# Side-chain edits in a minibinder for the ChsH2 OB-fold protein

The target is the ChsH2 C-terminal OB-fold domain-containing protein from Mycobacteriales.

Target sequence: MDSVAVDETLFAQLDPPLLSGSGCAECGVVVFPAAQRCPGCAGVDVVRQALPGRGTVWTWTRQSFAPKPPFEAPASGFEPFVVGYVDLGSVLVESRIVGEVAIGDQVELCLLDVSDTEFTFAFEKVSPDRVAS

Starting binder sequence: GLRVERPDGTVLYDVTFRRKSDPAEVYLVQINMPATFSMERTIAIVSRIGERQGPYGLHVRDADLIFRPEGSDDYLVVRN

Folding the sequences together gives this model.
């Protein structure tokens, strides 16, 4: 595996993957990506922290593009994709979401290849519990 | 009506971003959110994601947004 992160500073760790956010020691606001100043109180006493690897889908969008004339492309030249917000408890994270999801679904952080040599983060639906199905 | 709630308590909109200077240039986004979200919050979310994820450097101030709720002939135009 020779892929590298597009932005390694987004991760607290890679196995299992966890994102790195920051918390304000003064007011408790947590943000992602990590910040050097608190957006809530403008303080500089912010500390990097690993964020939870699981969350729930808060909202989602599906992106579709209609090619405009005289655009010439294969019938399936664009594949729709999902971007949404995942609620990790203390912070909402905007992310690609892999697969079909509904609001309230549990999702887990995963790595998403963006080229042969680079990856970024995404969330994917946690496998259903066999007892619940 | 402009708000057609699904049985699961959510609403779905088809949203068209239509560039003011070239109305044939469109970008389509479908958004699902809890029915408890205000329209203002919904517009903010879809605008942020559409601007960041859209092709061609789309800026939301350069586009009108047309919201069409699932299952309704009504629509809302947000002019920037």
């Amino acid at each position: 595996m020779d892929s590298v992160a597009v932005d390694e500073t987004l991760f607290a760790q890679l196995d299992p993957p966890l994102l790195s956010g920051s918390g304000c020691a003064e007011c408790g606001v947590v943000v992602f990506p990590a910040a050097q100043r608190c957006p809530g109180c403008a303080g500089v006493d912010v500390v990097r922290q690993a964020l939870p690897g699981r969350g729930t889908v808060w909202t989602w969008t599906r992106q579709s593009f209609a090619p405009k004339p005289p655009f010439e492309a294969p019938a399936s030249g664009f594949e729709p994709f999902v971007v949404g917000y995942v609620d990790l408890g203390s912070v909402l994270v905007e992310s690609r979401i892999v697969g079909e999801v509904a609001i309230g679904d549990q999702v887990e952080l995963c790595l998403l290849d963006v080229s042969d040599t680079e990856f970024t983060f995404a969330f994917e639906k946690v496998s259903p519990d066999r007892v619940a199905s | 009506g402009l708000r057609v709630e699904r049985p699961d308590g959510t609403v779905l909109y088809d949203v068209t971003f239509r560039r003011k200077s070239d109305p044939a240039e469109v970008y389509l986004v479908q958004i699902n959110m809890p029915a408890t979200f205000s329209m203002e919050r919904t517009i903010a979310i879809v605008s942020r994601i559409g601007e960041r994820q859209g092709p061609y450097g789309l800026h939301v101030r350069d586009a009108d947004l047309i919201f069409r709720p699932e299952g309704s002939d009504d629509y809302l135009v947000v002019r920037n």

Every structure and effect described here comes from a model that predicts and rates the interface, not from measurement.

## 1. Q30E

The first candidate makes the edit Q30E in the binder's second strand, and computed binding goes down. Both residues form a backbone hydrogen bond with target R62, and glutamate adds a salt bridge to it. Among other shifts, however, binder V29 and I49 lose their packing against target T61, which may outweigh the new charge pair. The starting design remains the current lead.

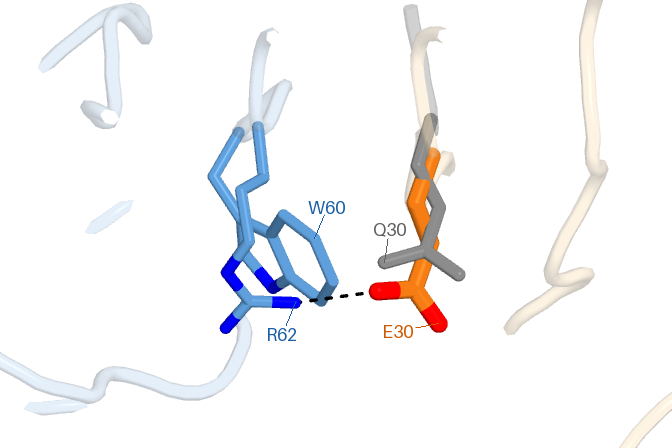
Q30E beside target W60 and R62, with the old side chain gray, the new one orange and target residues blue. Here and below, any dashes link polar atoms that lie close in one sampled model; the discussion ignores those that don't recur across predictions.

## 2. V29L and R48W

With V29L in the second strand and R48W in the helix, computed binding goes down. In the current lead, V29 rests against target T61 and R48 hydrogen-bonds to target Y85. The model cannot place this candidate reliably, so contacts do not show which edit is responsible.

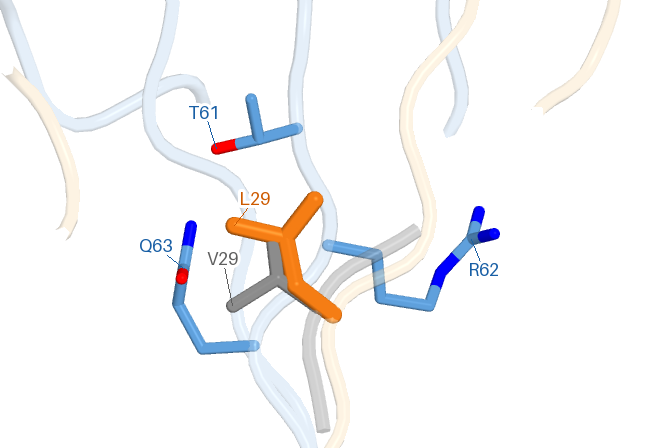
V29L, laid onto the earlier design's pose, near target T61, R62 and Q63.

## 3. Y27V and R52K

Pairing Y27V in the second strand with R52K in the helix sends computed binding far down. Y27 originally lies against target F65, and R52 forms a salt bridge with target E94. Valine lacks the aromatic ring, while lysine keeps the charge but changes its reach. Either could matter, and the new complex is too uncertain to interpret.

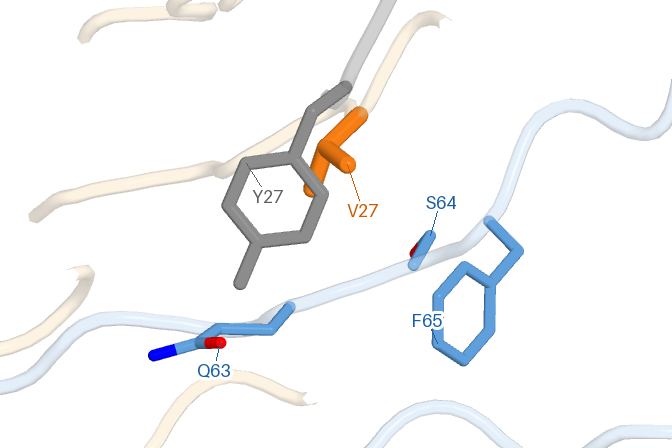
Y27V with target Q63, S64 and F65.

## 4. V29M

This candidate carries V29M alone, and computed binding goes up sharply. Valine touches target T61, whereas methionine keeps that contact and extends to target Q63. Its longer, flexible side chain probably fits along the target strand more fully, even though binder I45 loses contact with target W58. The candidate becomes the current lead.

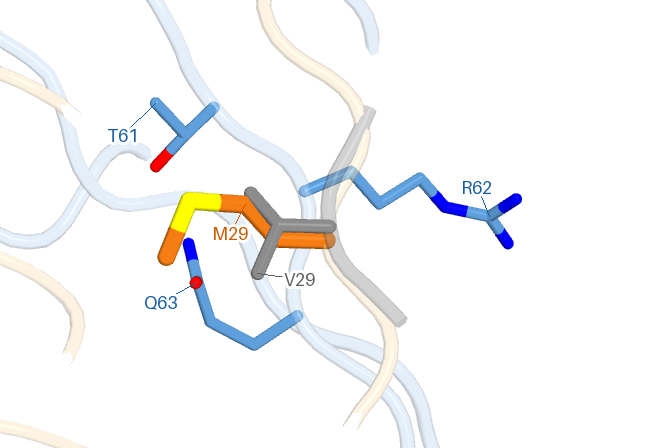
V29M alongside target T61, R62 and Q63.

## 5. A24F and I31V

Computed binding drops steeply with A24F in a loop and I31V in the second strand. A24 has no consistent target partner, and I31 sits against target T61. No dependable arrangement emerges afterward, so the cost could come from added bulk in the loop, altered strand packing, or both.

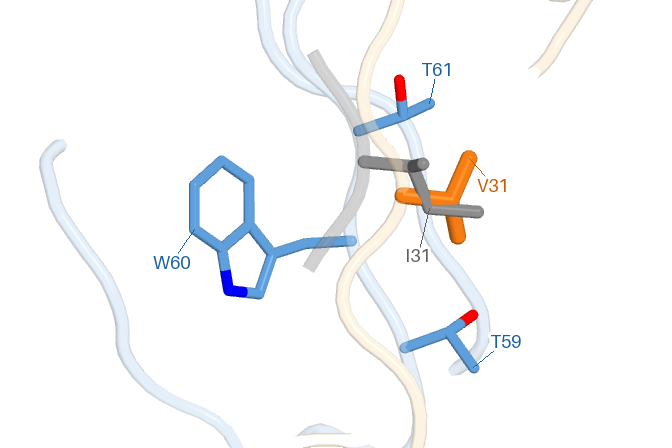
I31V near target T59, W60 and T61.

## 6. M29R

The edit M29R takes computed binding far down. Methionine covers target T61 and Q63, but with arginine the binder's placement becomes uncertain. Arginine is also long and flexible, so the likely difficulty is burying its charge in a spot that suits a nonpolar chain.

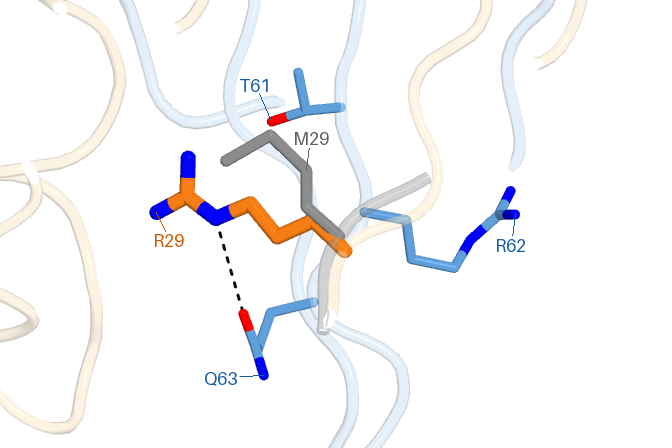
M29R next to target T61, R62 and Q63.

## 7. Q30A and I31N

When the neighboring strand edits Q30A and I31N are combined, computed binding falls a long way. The current lead has a backbone bond from Q30 to target R62 and packing between I31 and target T61; the candidate gives no trustworthy contacts. Alanine and asparagine both tend to favor strands less than the residues they replace, which may unsettle this segment.

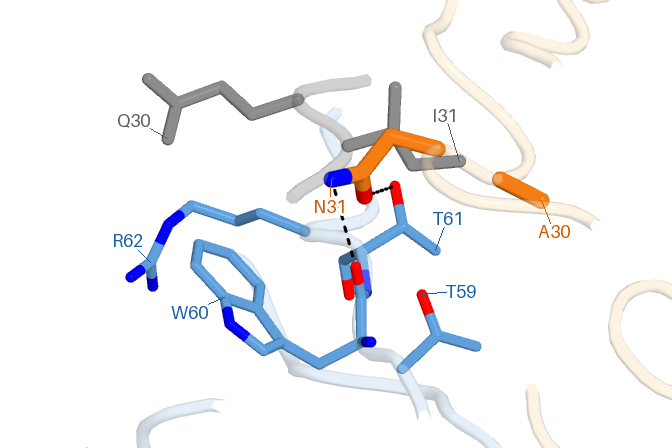
Q30A and I31N opposite target T59, W60, T61 and R62.

## 8. M29V and P34Q

Here M29V accompanies P34Q, farther along the second strand, and computed binding goes down. Valine keeps target T61 but gives up Q63, and glutamine only grazes target I103, where proline fits closely. Undoing the edit from candidate 4 plausibly contributes, while the share due to P34Q is unknown.

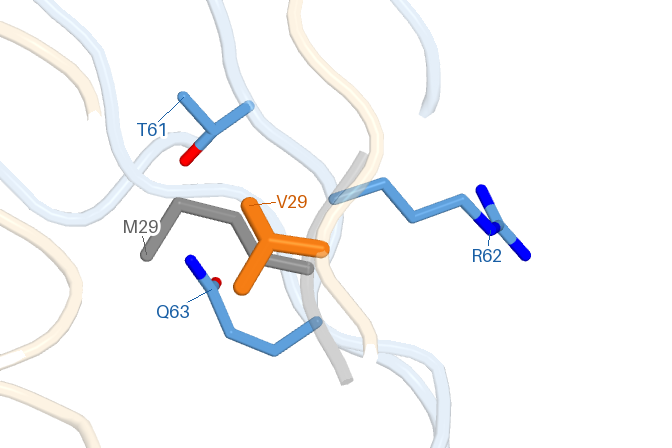
M29V with target T61, R62 and Q63.

## 9. Y56N

The loop edit Y56N leaves computed binding about the same. Tyrosine has no persistent target contact in the current lead, and asparagine merely brushes target F71. Binder L28 gains packing against target S64 without evident benefit. The edit is not carried forward.

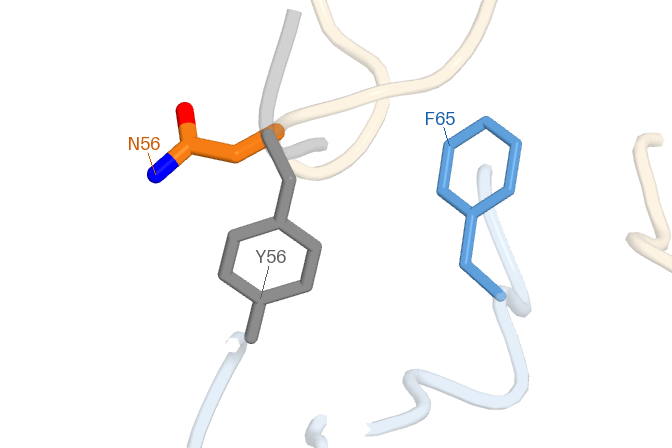
Y56N shown with target F65.

## 10. M29W

With M29W, computed binding goes down by a large margin. Tryptophan still reaches target T61 and Q63, and new contacts appear along the binder strand. The helix, however, loses the packing of I45 against target T59 and of I49 against target T61, along with the hydrogen bond from R48 to target Y85. The bulky ring may be wedging the helix away.

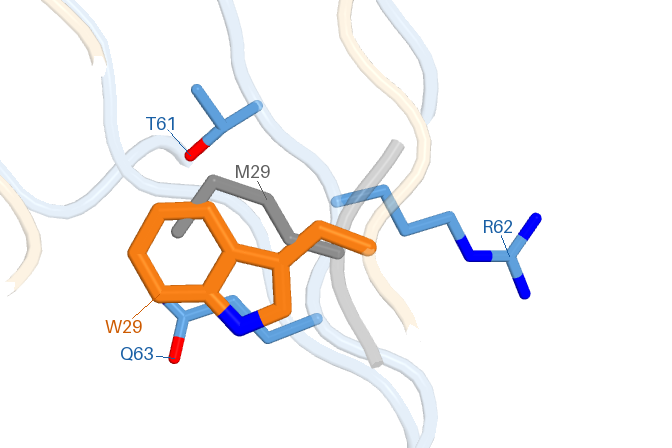
M29W beside target T61, R62 and Q63.

## 11. N32I

Making the edit N32I in the second strand brings computed binding down heavily. N32 has backbone hydrogen bonds involving target T59 and W60, a further hydrogen bond to W60, and packing against target W60 and I103. Isoleucine's side chain cannot hydrogen-bond, which may explain why the model finds no convincing complex.

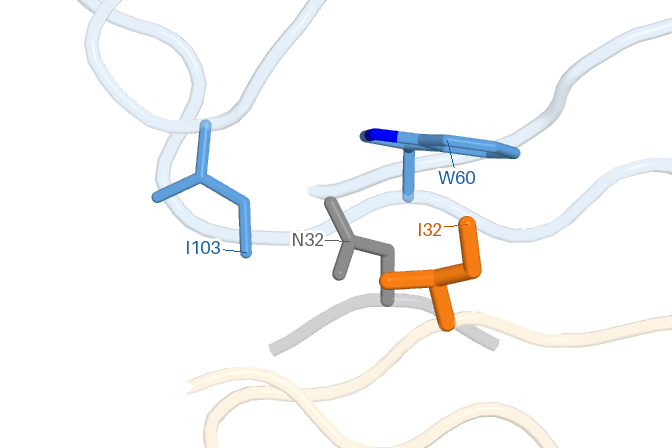
N32I near target W60 and I103.

## 12. I31A and G54L

Combining I31A in the second strand with G54L in the loop after the helix makes computed binding go up. Isoleucine packs against target T61, whereas alanine only skims T61 and W60. Leucine, replacing a glycine with no regular partner, lies against target F65 and makes a backbone hydrogen bond with target K68. Contacts also shift around target T59, which gains binder M33 and F37 but loses N32 and I45.

The new loop contacts are a plausible cause, though neither edit is tested alone. Both join M29 in the current lead.

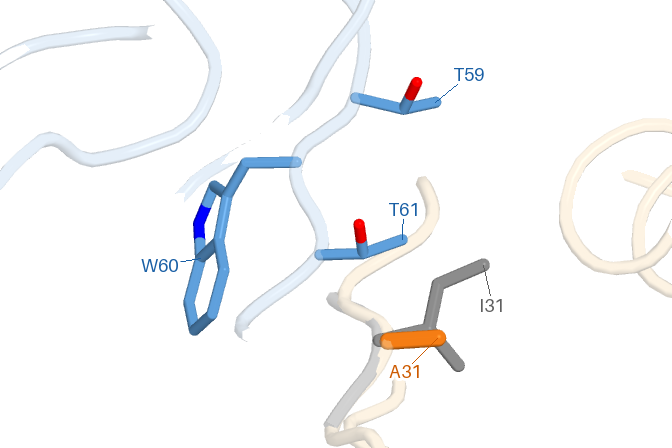
I31A facing target T59, W60 and T61.

## 13. R48V and L54A

Computed binding goes far down with R48V in the helix and L54A in the loop. Valine cannot reproduce the side-chain hydrogen bond from R48 to target Y85, and alanine offers target F65 much less surface than leucine. Either loss could contribute, but there is no reliable structure to check against.

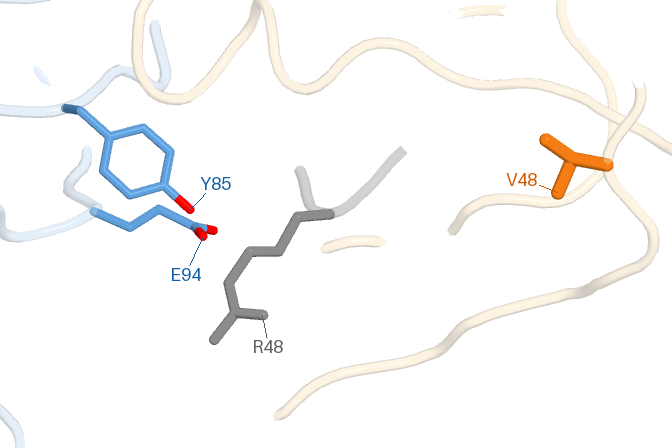
R48V, laid onto the earlier design's pose, with target Y85 and E94.

## 14. I45L

After the helix edit I45L, computed binding is essentially unchanged. Leucine contacts target W58 and Y85 just as isoleucine does, suggesting that this aromatic patch accepts either branching pattern. The current lead keeps I45.

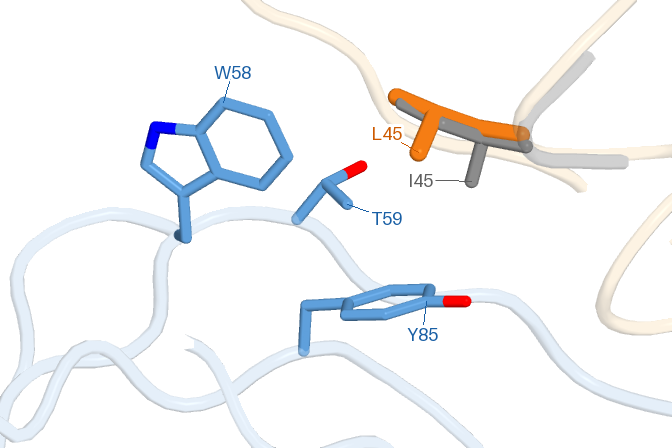
I45L among target W58, T59 and Y85.

## 15. L28Y

The strand edit L28Y holds computed binding roughly level. Either residue pairs with target S64 through the backbone, which probably explains why this change of side chain matters little. L28 stays.

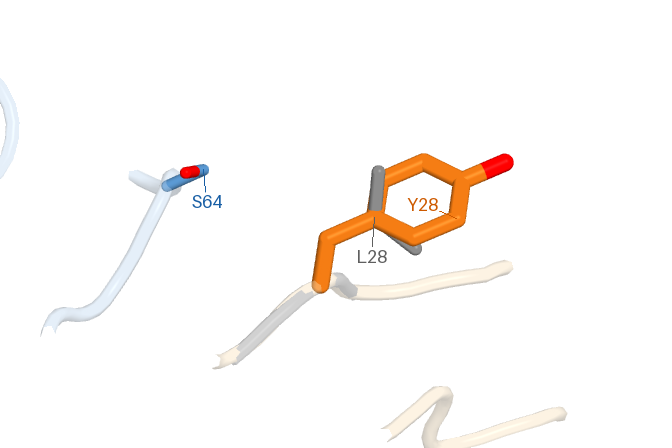
L28Y next to target S64.

## 16. R48Y and I49R

Together, the helix edits R48Y and I49R drive computed binding sharply down. In the current lead, R48 hydrogen-bonds to target Y85, and I49 nestles among target T61, V83, Y85 and E94. The candidate's position on the target is unresolved. A charge in that largely nonpolar site may be costly despite the nearby E94, but R48Y could also be responsible.

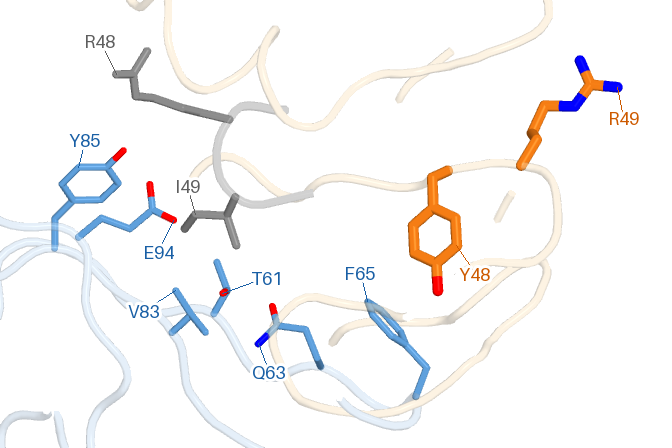
R48Y and I49R, laid onto the earlier design's pose, near target T61, V83, Y85 and E94.

## 17. Q30E

Applied to the current lead, Q30E leaves computed binding about where it is. The backbone bond with target R62 persists, this time without the salt bridge or packing shifts of candidate 1. An edit's effect evidently depends on the rest of the binder. Q30 is retained.

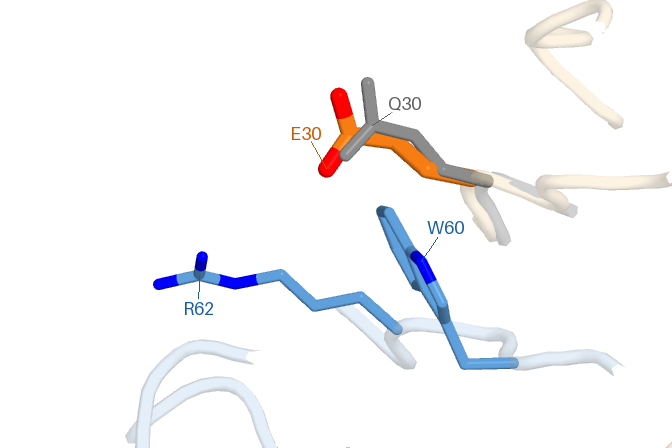
Q30E with target W60 and R62.

## The best design and what the target favors

Candidate 12 is the best overall. It carries V29M, I31A and G54L, and its computed binding is far above that of the start, with a confidently predicted interface.

Final binder sequence: GLRVERPDGTVLYDVTFRRKSDPAEVYLMQANMPATFSMERTIAIVSRIGERQLPYGLHVRDADLIFRPEGSDDYLVVRN

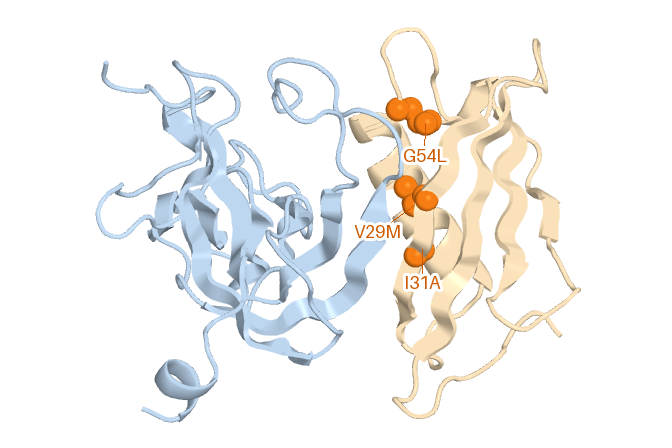
The whole final complex, with the target pale blue, the binder pale orange and side chains that differ from the start as orange spheres.

The predictions favor a binder strand whose backbone at positions 28, 30 and 32 pairs with target S64, R62 and W60. Along it, they prefer flexible, nonpolar methionine at 29, spanning target T61 and Q63, and hydrogen-bonding asparagine at 32. They disfavor short valine, charged arginine or bulky tryptophan at 29, and isoleucine at 32. Tyrosine at 28 and glutamate at 30 bring no predicted gain.

In the helix, isoleucine or leucine at 45 suits target W58 and Y85. The favored design also has nonpolar I49 against target V83 and its neighbors, with R48 and R52 engaging target Y85 and E94. Binder Y27 and L54 supply hydrophobic surface for target F65, P34 covers target I103, and a small alanine at 31 is accepted alongside L54. Apart from 45, these positions are only edited in pairs, so their individual requirements are less certain. Overall, the predictions favor added packing that keeps both strand and helix seated on the target.